A tyrosine in a loop near the C-terminus was the only aromatic residue in the binding site on the target, a DUF3301 domain-containing protein from Gammaproteobacteria. The site also took in a strand and part of a helix, and the binder was a nanobody. Nothing was assayed: all structures and effects on binding were predicted by a model.

Target sequence: MSDLLWLATLGTGLWYWWDTVRTQEIAREAGKRACRQAEVQFLDDSVERKRQWFRRNSLGRIQLCRLYFFEFTSDGSQRYQGRVVMFGQSAREVELDAYRIPDEEP

Starting nanobody, numbered sequentially along the chain: QVQLVESGGGLVQAGGSLRLSCAASGYTDDSYNFGWFRQAPGKEREGVAAMASDGILTLYADSVKGRFTISRDKGKNTVYLQMDSLKPEDTATYYCAAFKSFPYFGKPDQWGQGTQVTVSS

At the outset, the binder's CDR2 paired with the target strand, with I56 and T58 making backbone hydrogen bonds. In CDR3, F102 rested on target A38, and Y104 on target Y99 and I101. Each mutant was made from, and compared with, the best design so far, called the incumbent.

The first mutant changed L to W at position 57 in CDR2, and its predicted interface was far worse than the incumbent's. The leucine had nestled against A34 and Q37 of the target helix and V94 and L96 of the strand. With tryptophan, the model could not place the binder reliably, perhaps because the indole did not fit that space.

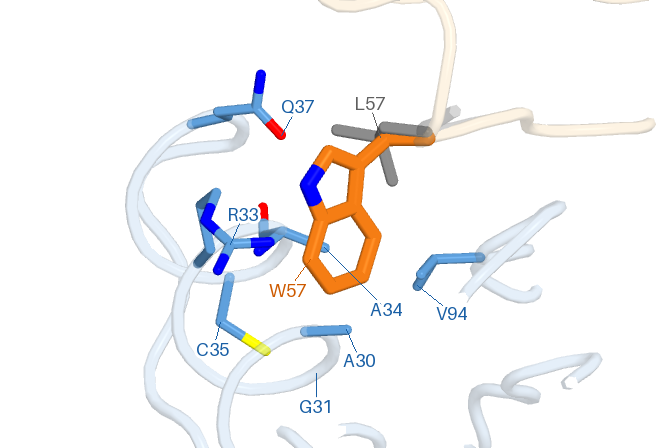
L to W at position 57, overlaid on the earlier pose near target A34, Q37 and V94, with the old side chain gray, the new one orange and target residues blue. The close-ups each come from a single predicted structure, whose polar contacts are dashed; some don't hold up in repeat predictions, and the text doesn't count them.

According to the model, T to K at position 58 in CDR2 probably enhanced recognition of the target. Threonine had hydrogen-bonded to target E93, whereas lysine lay against it and formed a salt bridge. The backbone pairing with target V94 and L96 survived, although another hydrogen bond to the V94 backbone and the binder's L57 contact with V94 were lost. Charge complementarity seemed to outweigh these losses, and the mutant became the incumbent.

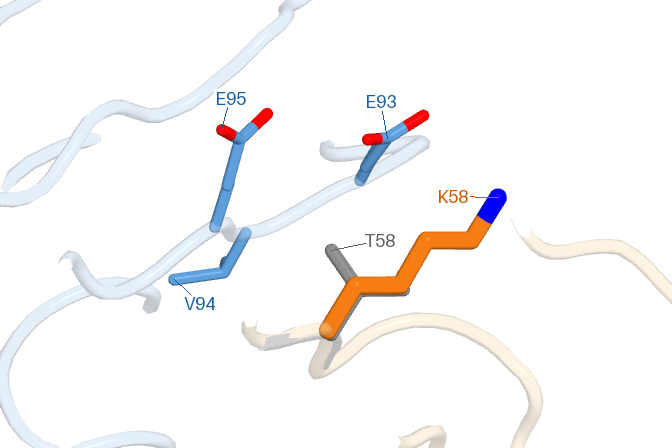
T to K at position 58, with target E93, V94 and E95.

Following substitution of L to G at position 57, predicted affinity decreased sharply. Glycine had no side chain to cover target A34, Q37 and L96, and no dependable binding geometry emerged. Lost nonpolar contact and a looser backbone could both have contributed.

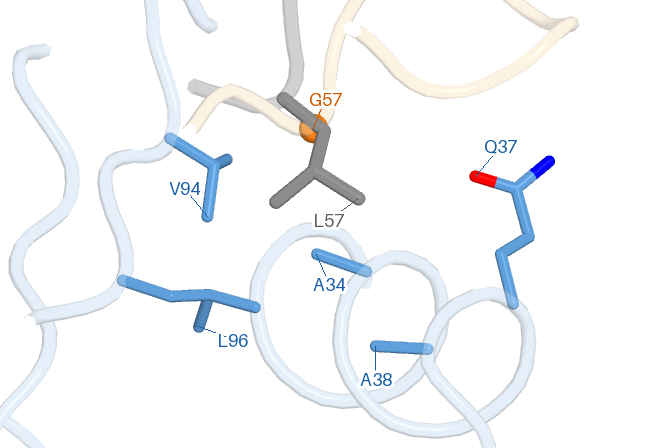
L to G at position 57, with target A34, Q37, V94 and L96.

If the binder carried L to Y at position 57, its affinity was expected to fall steeply. The leucine's contacts gave way to an uncertain complex, as with tryptophan, suggesting that a broad, rigid ring was a poor match for this surface.

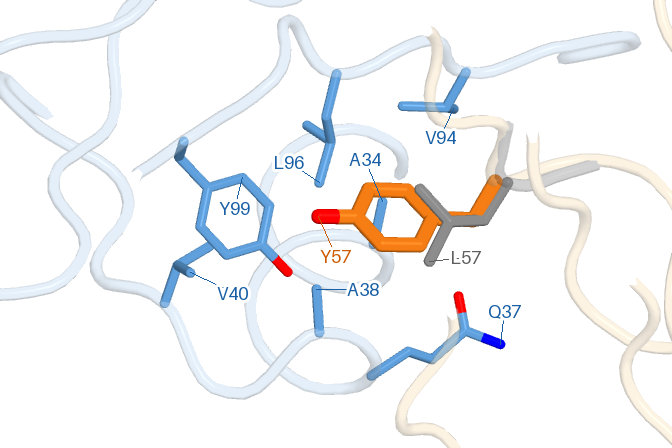
L to Y at position 57, superposed on the earlier pose near target A34, Q37 and L96.

The computed effect of S to R at position 101 in CDR3 was favorable for binding. Serine had made no consistent contact, but the long, positive arginine reached target E39 and formed a salt bridge, the likely source of the gain. Binder L57 also regained target V94, and binder P103 met target I101. This mutant became the incumbent.

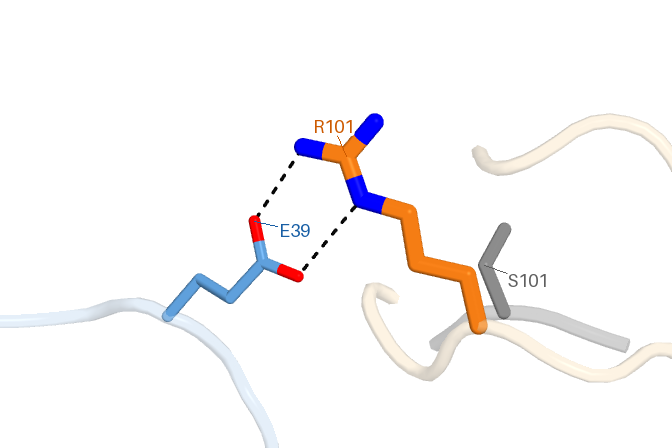
S to R at position 101, with target E39.

With A to G at position 52 in CDR2, predicted affinity was roughly maintained. Both residues only grazed target Q37, so the methyl group apparently contributed little. The incumbent stayed.

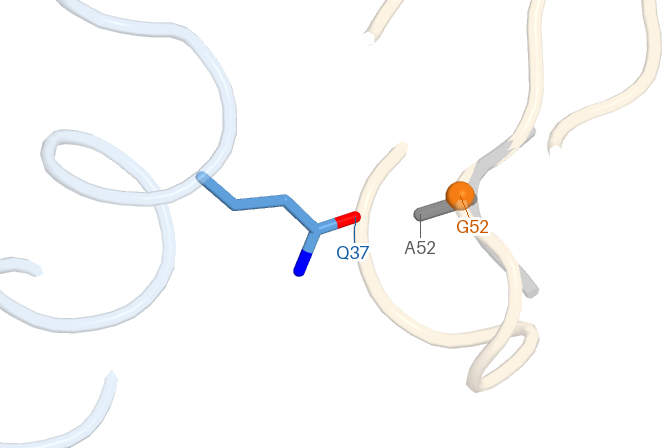
A to G at position 52, with target Q37.

For F to G at position 99 in CDR3, the modelled interface was better than the incumbent's. Neither residue engaged the target persistently, and the two peripheral contacts gained alongside R101, at binder L57 and P103, disappeared. The contacts therefore did not explain the result, though glycine may have let the loop settle differently. The substitution was carried forward.

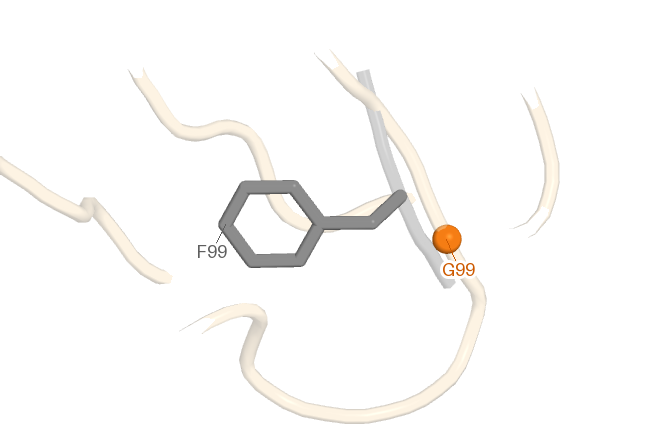
F to G at position 99, with no target residue close enough to be drawn.

In the model, I to T at position 56 in CDR2 severely impaired recognition. Isoleucine had lain against target E93 and V94 while its backbone bonded to V94, but the mutant had no trustworthy docked position. Threonine is also β-branched, yet smaller and polar, so nonpolar bulk probably helped to secure the strand pairing.

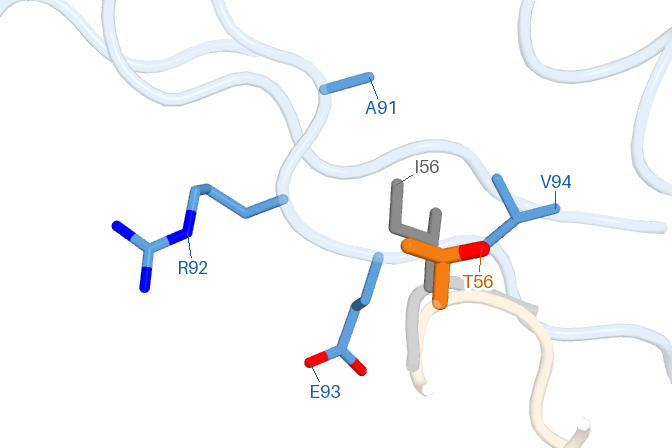
I to T at position 56, with target A91, R92, E93 and V94.

After substitution of D to P at position 54 in CDR2, computed affinity decreased. Aspartate had formed a salt bridge with target R33 and a hydrogen bond with Q37; proline offered only a backbone hydrogen bond to Q37. Binder I56 gained target A91, but L57 lost Q37, and framework K65 came near the like-charged target R83. Removal of the charge pair plausibly combined with a shift in the loop.

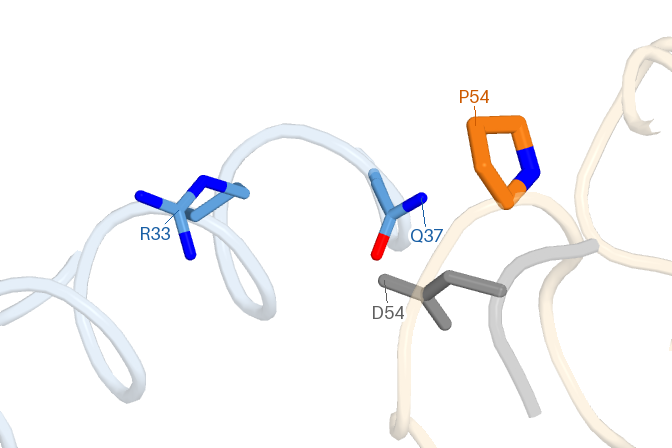
D to P at position 54, with target R33 and Q37.

Given L to N at position 57, the binder was expected to lose much of its affinity. Asparagine, close to leucine in size, still touched target A34 and hydrogen-bonded to its backbone and to Q37. However, it lost target L96, and binder K58 lost its salt bridge to E93. New polar bonds were apparently a poor exchange for hydrophobic contact here.

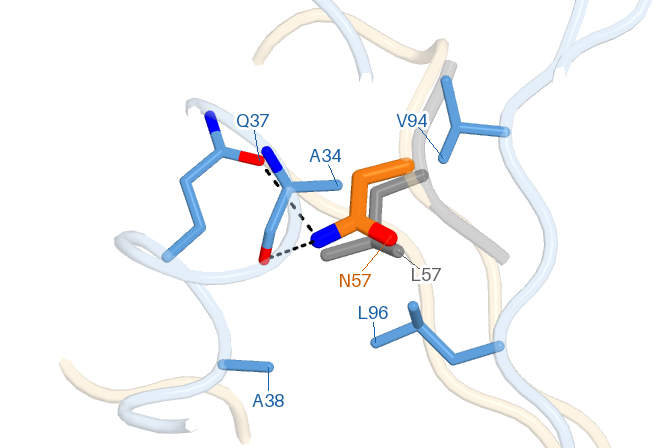
L to N at position 57, with target A34, Q37 and L96.

The predicted effect of L to P at position 57 was highly unfavorable, and the arrangement of the complex became doubtful. Although nonpolar, proline probably could not span target A34, Q37 and L96 as leucine had, and its ring may have distorted the paired backbone.

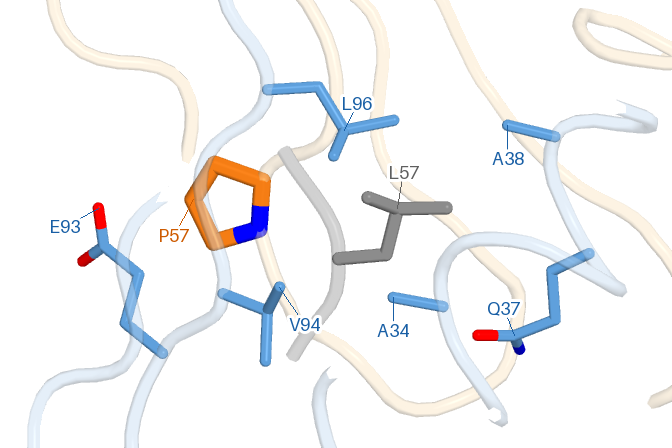
L to P at position 57, laid over the earlier pose near target A34, Q37 and L96.

With F to V at position 105 in CDR3, modelled affinity held about steady. Phenylalanine had only brushed target Y99, whereas valine contacted A38, E39 and Y99, and binder Y104 picked up target I101. The added contacts brought no clear benefit, and the incumbent was retained.

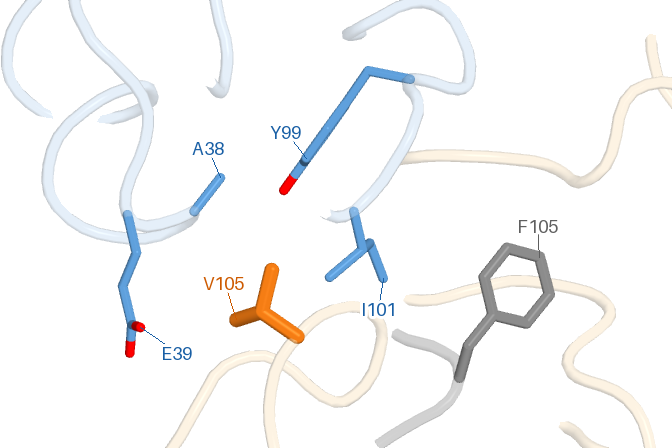
F to V at position 105, with the old binder laid onto the new pose near target A38, E39 and Y99.

For L to P at position 59 in CDR2, the computed interface was much poorer than the incumbent's. Leucine had covered target L96, A98 and Y99, while the mutant could not be docked with any certainty. Proline presumably fitted this nonpolar patch badly and may also have strained the adjacent strand pairing.

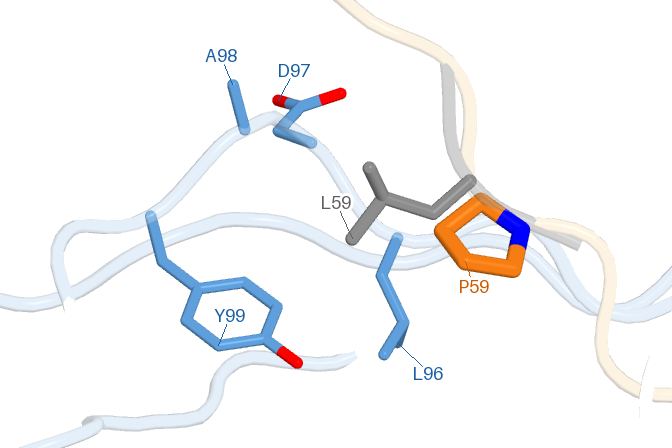
L to P at position 59, with target L96, A98 and Y99.

By the model's estimate, L to Y at position 59 greatly weakened recognition. Tyrosine kept the contacts with target A98 and Y99 but lost L96. Together with the proline result, this suggested that the patch called for leucine's particular shape.

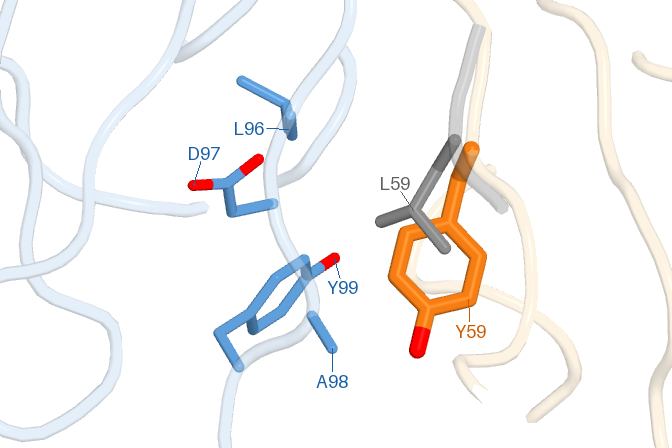
L to Y at position 59, with target L96, A98 and Y99.

Following R to W at position 101, predicted affinity declined. Tryptophan lay against target E39 but could not reproduce arginine's salt bridge, and renewed contact between binder L57 and target V94 did not compensate. Since arginine had outperformed both serine and tryptophan, charge seemed to matter more than size.

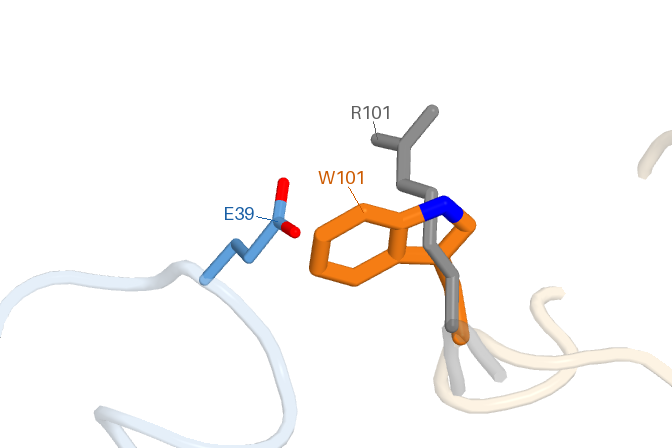
R to W at position 101, with target E39.

Were the binder to carry L to K at position 57, its affinity was expected to drop drastically. No credible complex replaced the one in which leucine touched target A34, Q37 and L96. Lysine had suited position 58, beside a glutamate, but here it probably brought an unpaired charge to a largely nonpolar surface.

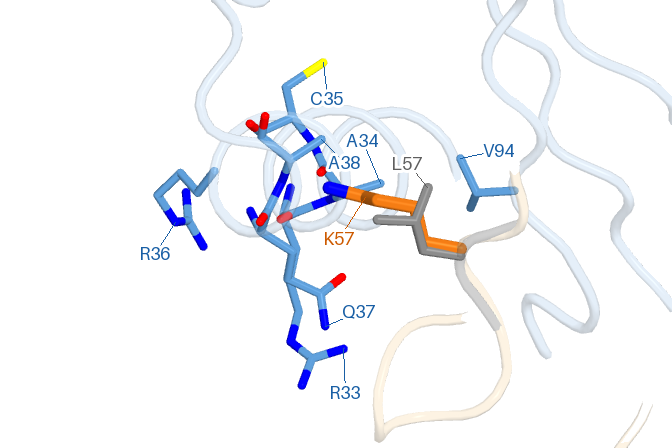
L to K at position 57, overlaid on the earlier pose near target A34, Q37 and V94.

The best design thus combined T to K at position 58, F to G at position 99 and S to R at position 101. It was predicted to bind far better than the starting nanobody, and its interface was modelled with confidence.

Final sequence: QVQLVESGGGLVQAGGSLRLSCAASGYTDDSYNFGWFRQAPGKEREGVAAMASDGILKLYADSVKGRFTISRDKGKNTVYLQMDSLKPEDTATYYCAAGKRFPYFGKPDQWGQGTQVTVSS

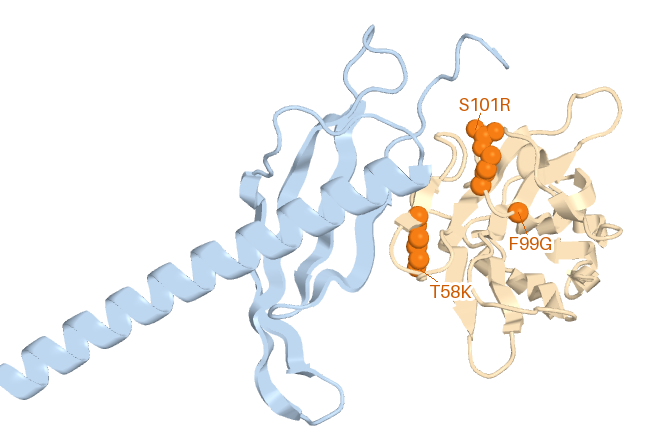
The final complex, with the target pale blue, the binder pale orange and the side chains that differ from the start as orange spheres.

For this target, the predictions favored a CDR2 paired with the strand at V94 and L96 and supported by well-fitted aliphatic side chains: binder I56 along the strand, L57 between strand and helix, and L59 against target L96, A98 and Y99. Around this core they favored complementary charges, with binder D54 facing target R33, K58 facing E93 and R101 facing E39. Glycine was preferred to phenylalanine at binder position 99 for reasons that remained unclear, while positions 52 and 105 tolerated the smaller residues tried. Binder Y60, K65, F102 and Y104 also made contacts, but their importance was untested. The changes to avoid were those that removed a salt bridge, put proline into the contacting stretch of CDR2, or exchanged its aliphatic side chains for aromatic, polar or charged ones or for glycine.